Fitting a nanobody to a Hymenobacter cupin

A phenylalanine near the start of the target chain offers a binder both a strand backbone to pair with and an aromatic ring to lean against. It belongs to a cupin domain-containing protein from Hymenobacter, and the binder here is a 116-residue nanobody. All structures and binding outcomes below are computed, and only experiments could confirm them.

Target sequence: MDATFLVKVSEKDTEGRCVIFDTLRPEKVGPALHKHDNCDEWFQVLEGEFKFQAGEEIMRLKVGDTLLVPRGTAHAFVKTSEGAGRLIVMHQPAARMEEYFRTASKLKDQSVEGRRALAASYGTQFVGPALKPD

Starting nanobody: EVQLQASGGGLVQAGGSLRLSCAASRSDIINPGMGWYRQAPGKQRELVASISWNGNTKYPDSVKGRFAISRDNAENTVYLQMNSLKPEDTAVYYCNTRVSSREQFWGQGTQVTVSS

Predicted structure:
């Protein structure tokens, strides 16, 4: 996971009702296709352009565009523009996603298996390949 | 606020080695990118090495092959191994952490002096 997260709204601030990150995306890579069993996820593009998949739909988002991914919907994204990109990401409810990212940050086993085992313990299932940029 | 504590500088003869370290912490930042910069008297601050959270590194040609950046993500610490030091490597070395496309935080510098 090669992304920086700035915690804008902690899950502790909201007693678990939501969490909001500002995430810096320096590379044209993104997470493999995955779903969250326990939270909805909302995105807004702050810098750059991104390709998203939500369910079977592929879409392109530019600065200002938003996307809601309801819980249980498989999704992935990748930056398609040059330079660093930025997204605002909200999880609602927070579903311990802040704890997940902080734990993943310190995980000794950074193999695919290790990262996926941790994700599964927080309600995230990987279900397909990462998106490629065009 | 970011707390950056750089150490490991000093005086060394040409051809020698030094290892710099810098611990960083800030409770609202997860997976920061880290880097080392240097500034010699009368010169602009320049990148020496950068490392992403996943370990991707970048170096300018002036130090490539002689310097190696690494990180310990469990300790939020970045290191710079400097080998085959030359007098022109004399500078104040700074570590930094980057939190957004527009926001970087700098530590206090550590002096590296390479004598001939």
């Amino acid at each position: 996971m090669d992304a920086t997260f700035l915690v804008k709204v902690s899950e502790k601030d909201t007693e678990g009702r939501c969490v909001i990150f500002d995430t810096l995306r320096p590379e044209k890579v993104g997470p493999a296709l995955h779903k969250h069993d326990n939270c909805d996820e909302w995105f807004q593009v702050l810098e750059g352009e991104f390709k998203f998949q939500a369910g079977e739909e592929i879409m392109r988002l530019k600065v200002g565009d938003t996307l809601l991914v309801p819980r249980g919907t498989a999704h992935a994204f990748v930056k398609t523009s040059e330079g660093a990109g930025r997204l605002i990401v909200m999880h609602q409810p927070a579903a311990r996603m802040e704890e997940y990212f902080r734990t993943a940050s310190k995980l000794k086993d950074q193999s695919v298996e290790g990262r996926r085992a941790l994700a599964a313990s927080y309600g995230t299932q990987f279900v397909g390949p990462a998106l490629k940029p065009d | 606020e970011v707390q950056l504590q750089a150490s490991g500088g000093g005086l060394v003869q040409a051809g020698g080695s030094l290892r710099l370290s810098c611990a960083a912490s800030r409770s609202d930042i997860i997976n920061p990118g880290m880097g080392w910069y240097r500034q010699a008297p009368g010169k602009q601050r320049e990148l020496v090495a950068s490392i992403s959270w996943n370990g991707n590194t970048k170096y300018p040609d002036s130090v490539k092959g002689r310097f190696a950046i690494s990180r310990d993500n469990a300790e939020n610490t970045v290191y710079l191994q400097m080998n085959s030091l030359k007098p022109e490597d004399t500078a104040v070395y700074y570590c930094n952490t980057r939190v957004s496309s527009r926001e970087q935080f700098w530590g206090q510098g550590t002096q590296v002096t390479v004598s001939s």

Numbering runs sequentially along each chain, without an antibody scheme. In the starting model, the nanobody's first binding loop, CDR1, pairs with the backbone of target Phe5 and Val7 and reaches a nearby helix. CDR2 gathers around target Asp2, while CDR3 touches target Glu47. Each trial makes a substitution in the reference, the best design so far.

Problem: What does W53F, a smaller aromatic ring in CDR2, do?

Solution: Predicted affinity holds about level, and the reference stays. Both rings rest against target Ser105. Phenylalanine loses a backbone hydrogen bond to target Asp2 but reaches target Gln110, changes that may offset each other.

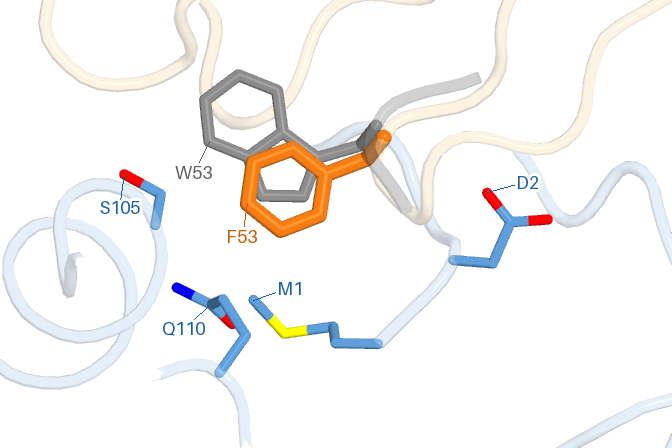
W53F, with the old side chain gray, the new one orange, and target Met1, Asp2, Ser105 and Gln110 blue. Dashes in these pictures mark polar contacts in a single prediction; the text goes by what most predictions agree on, which may be fewer bonds.

Problem: How does the design respond to I30V in CDR1?

Solution: It underperforms in silico. Binder Ile30 pairs with the backbone of target Phe5 and nestles against target Phe5, Phe101 and Arg102. The valine variant cannot be placed reliably, so poorer filling of this patch is only a plausible explanation.

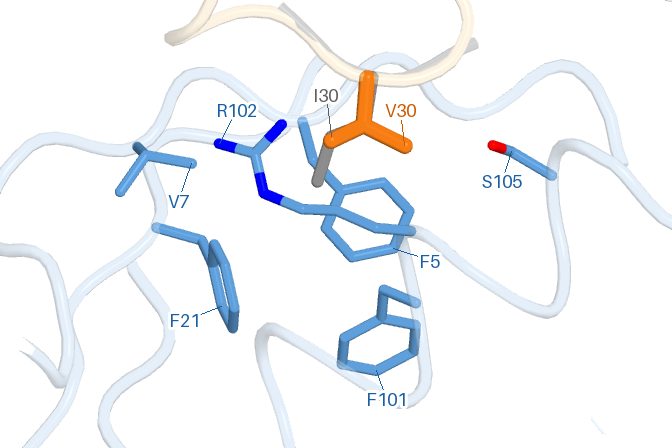
I30V among target Phe5, Val7, Phe21, Phe101 and Arg102.

Problem: What happens when V99N puts a polar amide in CDR3?

Solution: Predicted affinity rises, and this becomes the reference. Valine only grazes target Thr4, whereas asparagine lies against target Leu6. Next door, binder Ser100 gains contact with target Thr4 and hydrogen bonds to target Asp22, although binder Ser101 loses its bond to target Glu47. The benefit may come from the loop settling differently.

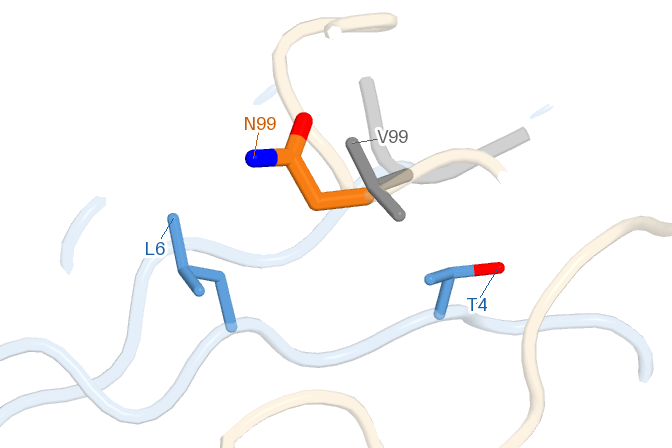
V99N beside target Thr4 and Leu6.

Problem: How does W53F fare on this new reference?

Solution: It is again roughly neutral in silico, and tryptophan stays. Contact with target Ser105 survives while the backbone bond to target Asp2 goes, suggesting that either ring serves here.

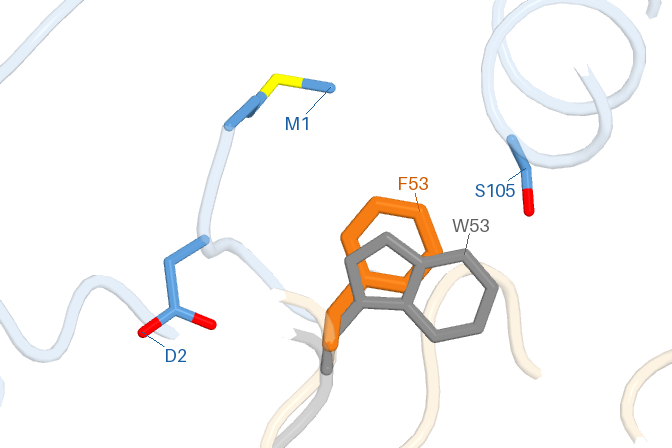
W53F beside target Met1, Asp2 and Ser105.

Problem: What comes of adding a ring to CDR2 with N54Y?

Solution: Predicted binding hardly moves, so the substitution is not kept. Binder Asn54 touches target Asp2 and bonds to it through its own backbone. Tyrosine keeps the contact without the bond, which may therefore be dispensable.

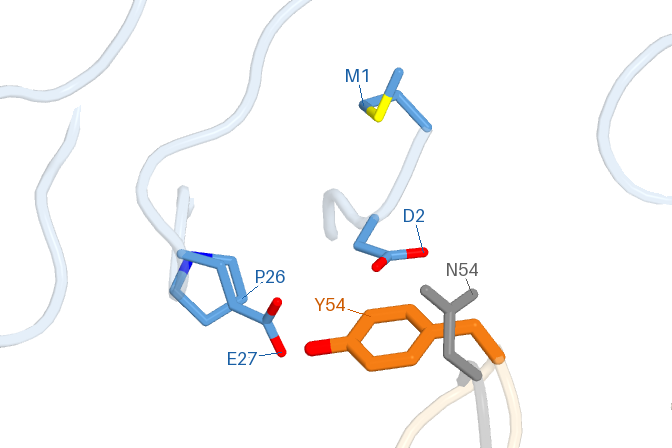
N54Y with target Met1, Asp2, Pro26 and Glu27.

Problem: What is the effect of P32I in CDR1?

Solution: The result is a large predicted loss. Binder Pro32 merely brushes target Thr4, and the variant has no dependable pose, so contacts explain little. Proline restricts the backbone and may hold the loop in shape.

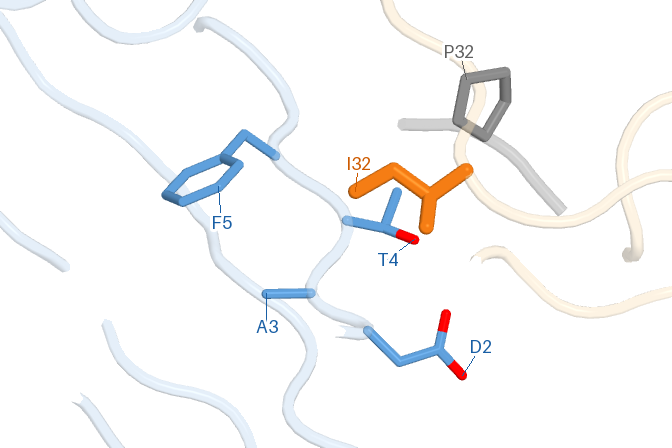
P32I, with the variant laid onto the earlier design's pose, near target Asp2, Ala3, Thr4 and Phe5.

Problem: How does I30Y, a larger side chain in CDR1, compare?

Solution: It is predicted to bind far more weakly. In the reference, binder Ile30 sits among target Phe5, Val7, Phe101 and Arg102, while tyrosine's placement is uncertain. Together with the valine result, this suggests a snug, largely hydrophobic pocket sized for isoleucine.

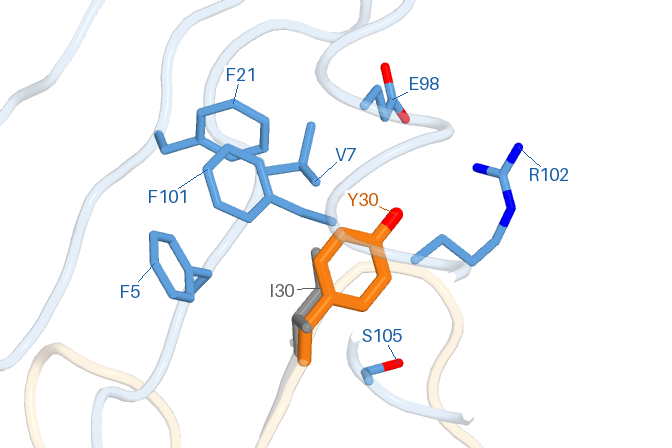
I30Y among target Phe5, Val7, Phe21, Glu98, Phe101 and Arg102.

Problem: What follows when S100G removes a CDR3 side chain?

Solution: Predicted affinity falls. Binder Ser100 fits against target Thr4, Asp22, Thr23 and Leu24, hydrogen bonding to the backbone and side chain of Asp22. Glycine only skims Leu24. Binder Asn99 also leaves target Leu6, and binder Arg102 loses a salt bridge to target Glu47, so the serine probably steadies the whole loop.

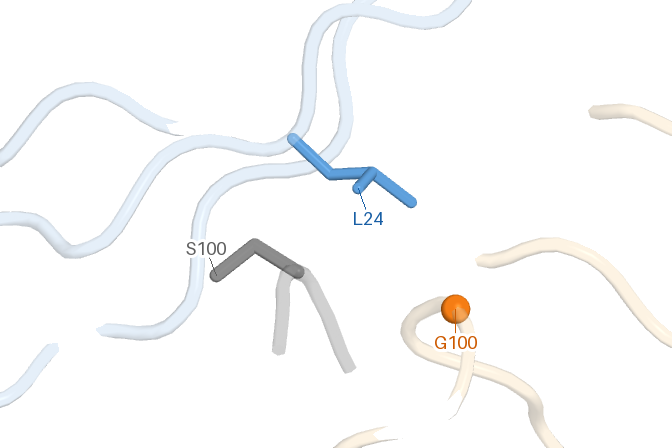
S100G near target Leu24, with the old binder laid onto the new pose.

Problem: How does P32L, which puts leucine in CDR1, turn out?

Solution: It underperforms by a wide margin in silico. Proline's light touch on target Thr4 gives way to a model too uncertain to read. With leucine and isoleucine faring alike, the loop may depend on proline's rigidity or its compact size.

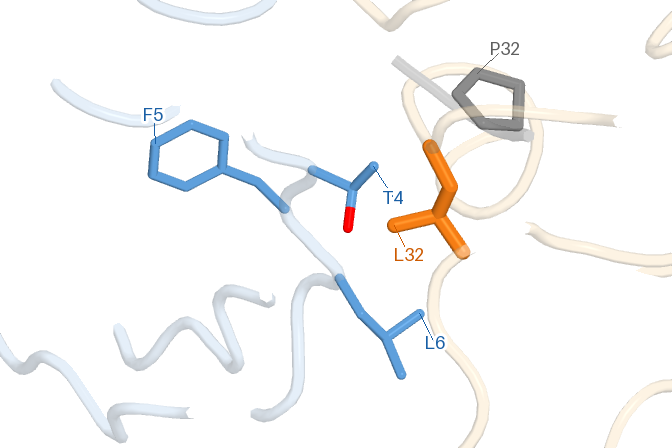
P32L near target Thr4, Phe5 and Leu6.

Problem: What does a positive charge in CDR3, S101R, bring?

Solution: It brings a predicted gain and is carried forward. Serine scarcely reaches target Asp22 and Arg86, whereas arginine lies against target Leu6. Its charge sits near the positive target Lys8 and Arg86, so the added packing appears to outweigh any repulsion.

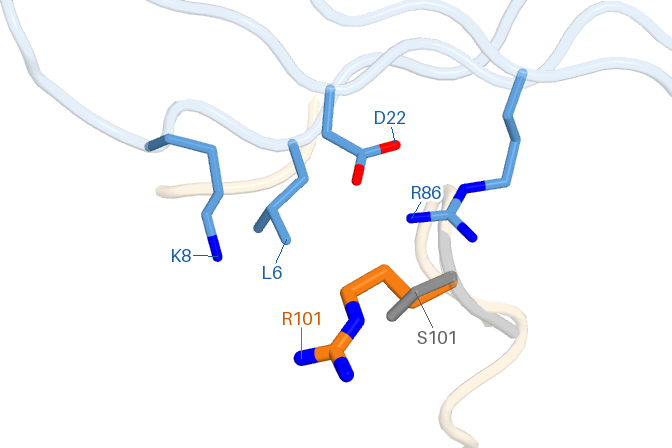
S101R with target Leu6, Lys8, Asp22 and Arg86.

Problem: What happens when G33P stiffens the CDR1 backbone?

Solution: The design is predicted to bind far more tightly and becomes the reference. Glycine and proline both only graze target Thr4, so direct contact does not explain it. Elsewhere, binder Asn54 now meets target Met1, and binder Arg102 meets target Leu24. A second proline may fix CDR1 in a shape that also seats the other loops.

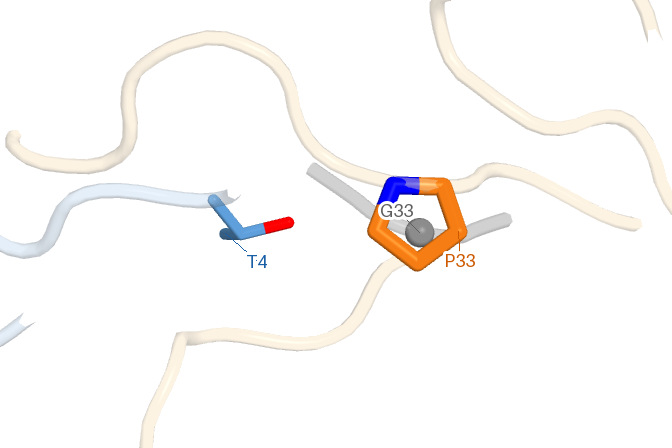
G33P beside target Thr4.

Problem: What does R102G do to CDR3?

Solution: Predicted affinity falls steeply. Binder Arg102 lies along target Leu24 and forms a salt bridge with target Glu47, despite the positive target Arg86 nearby. Glycine keeps no lasting contact with the target, and losing both packing and charge pairing is the likely cause.

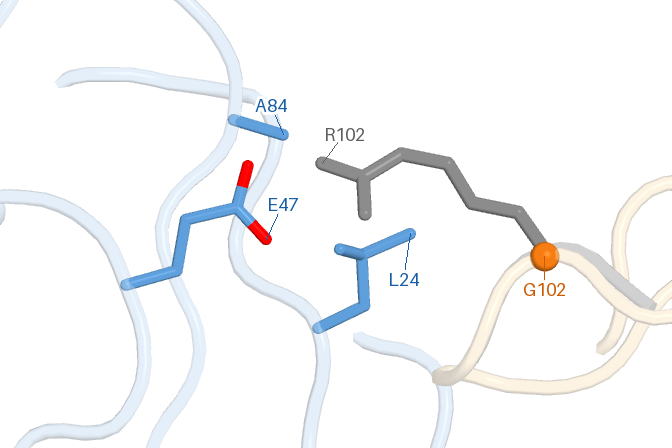
R102G with target Leu24, Glu47 and Ala84.

Problem: How does R102H, a histidine at the same position, perform?

Solution: It gives a predicted loss, though a smaller one than glycine. Histidine still touches target Leu24 but trades the salt bridge with target Glu47 for a hydrogen bond. Being shorter and mostly uncharged, it seems to do only part of arginine's job.

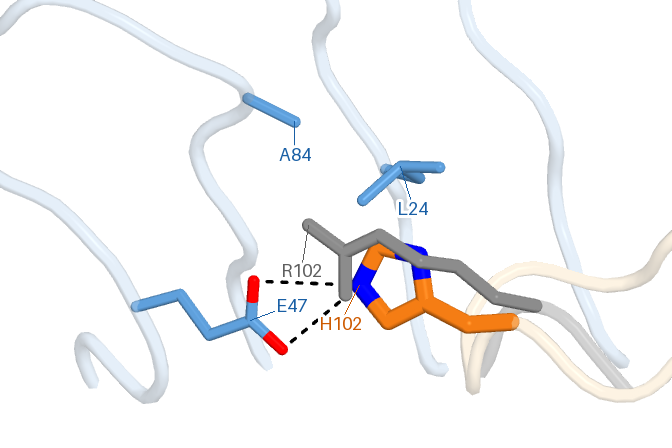
R102H with target Leu24, Glu47 and Ala84.

Problem: What results from N99F, an aromatic ring in CDR3?

Solution: The variant is predicted to bind much more weakly. Asparagine rests on target Leu6, while phenylalanine spreads across target Thr4, Phe5, Leu6, Asp22, Thr23 and Leu24, and binder Pro33 settles against Thr4. However, binder Ser100 loses its hydrogen bonds to target Asp22, and binder Trp53 its backbone bond to target Asp2. The ring may crowd out polar interactions worth more than its packing.

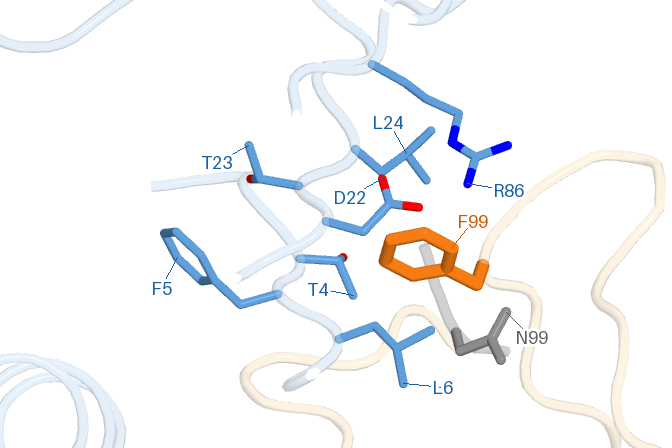
N99F among target Thr4, Phe5, Leu6, Asp22, Thr23 and Leu24.

Problem: What does a negative charge in CDR2, S52D, change?

Solution: The design underperforms the reference in silico. Serine hydrogen bonds to target Asp2, whereas aspartate holds no stable contact, probably because the two acids repel. Binder Trp53 also loses its bond to target Asp2, binder Asn31 its bond to target Ser105, and binder Asn54 its contact with target Met1.

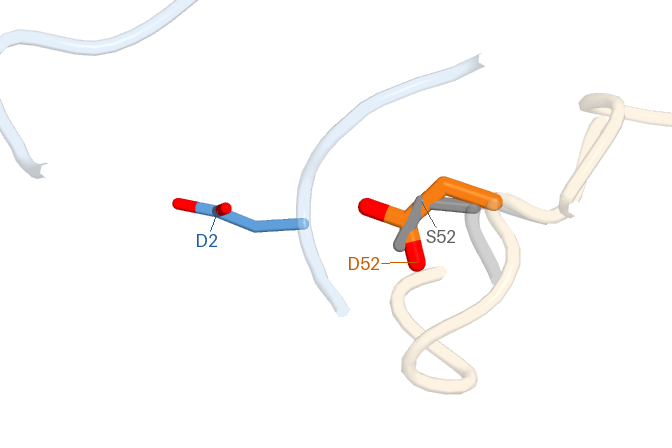
S52D beside target Asp2.

Problem: How does the design take S27Y in CDR1?

Solution: There is a large predicted loss. Serine and tyrosine both bond to target Arg102 through their own backbone, so the contacts offer no explanation. The bulkier side chain might disturb the loop.

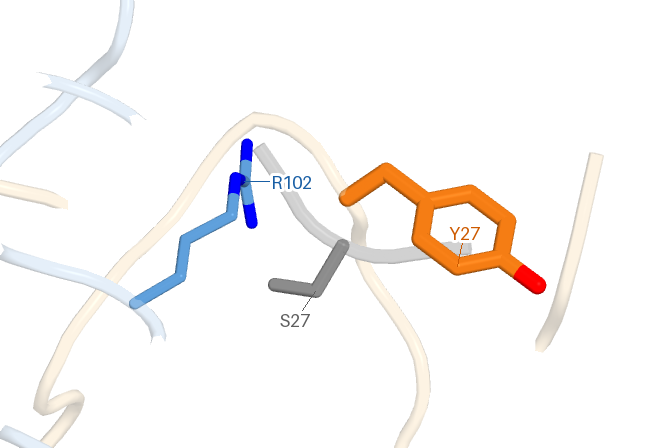
S27Y beside target Arg102.

The best design overall carries V99N+S101R+G33P. It is predicted to bind far more tightly than the starting nanobody, and its interface is modelled with confidence.

Final nanobody: EVQLQASGGGLVQAGGSLRLSCAASRSDIINPPMGWYRQAPGKQRELVASISWNGNTKYPDSVKGRFAISRDNAENTVYLQMNSLKPEDTAVYYCNTRNSRREQFWGQGTQVTVSS

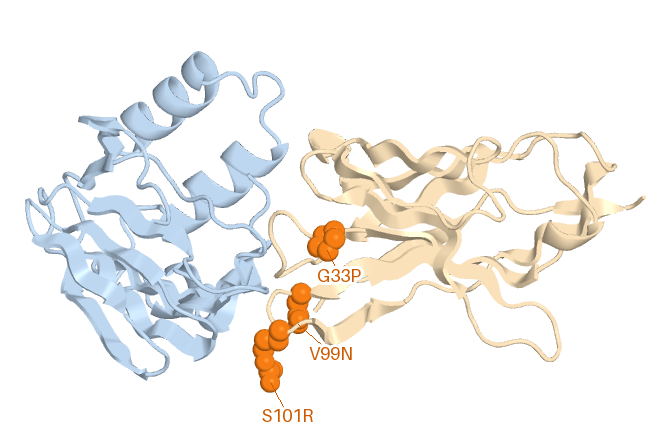
The whole final complex, with the target pale blue, the binder pale orange and the V99N+S101R+G33P side chains as orange spheres.

Against this target, the predictions favor a CDR1 that pairs with the strand at target Phe5 and Val7 through the backbone of binder Ile30 and Asp28. Isoleucine suits position 30 better than smaller valine or larger tyrosine, and prolines are preferred at 32 and 33, probably for loop shape. In CDR2, they favor serine at 52 to hydrogen bond with target Asp2, while 53 accepts tryptophan or phenylalanine and 54 accepts asparagine or tyrosine.

In CDR3, the predictions favor a modest polar asparagine at 99, serine at 100 to bond with target Asp22, a long arginine at 101 against target Leu6, and arginine at 102 to span target Leu24 and Glu47. They weigh against bulky rings at binder positions 27, 30 and 99, branched side chains in place of Pro32, glycine at 100 or 102, and an acid facing target Asp2.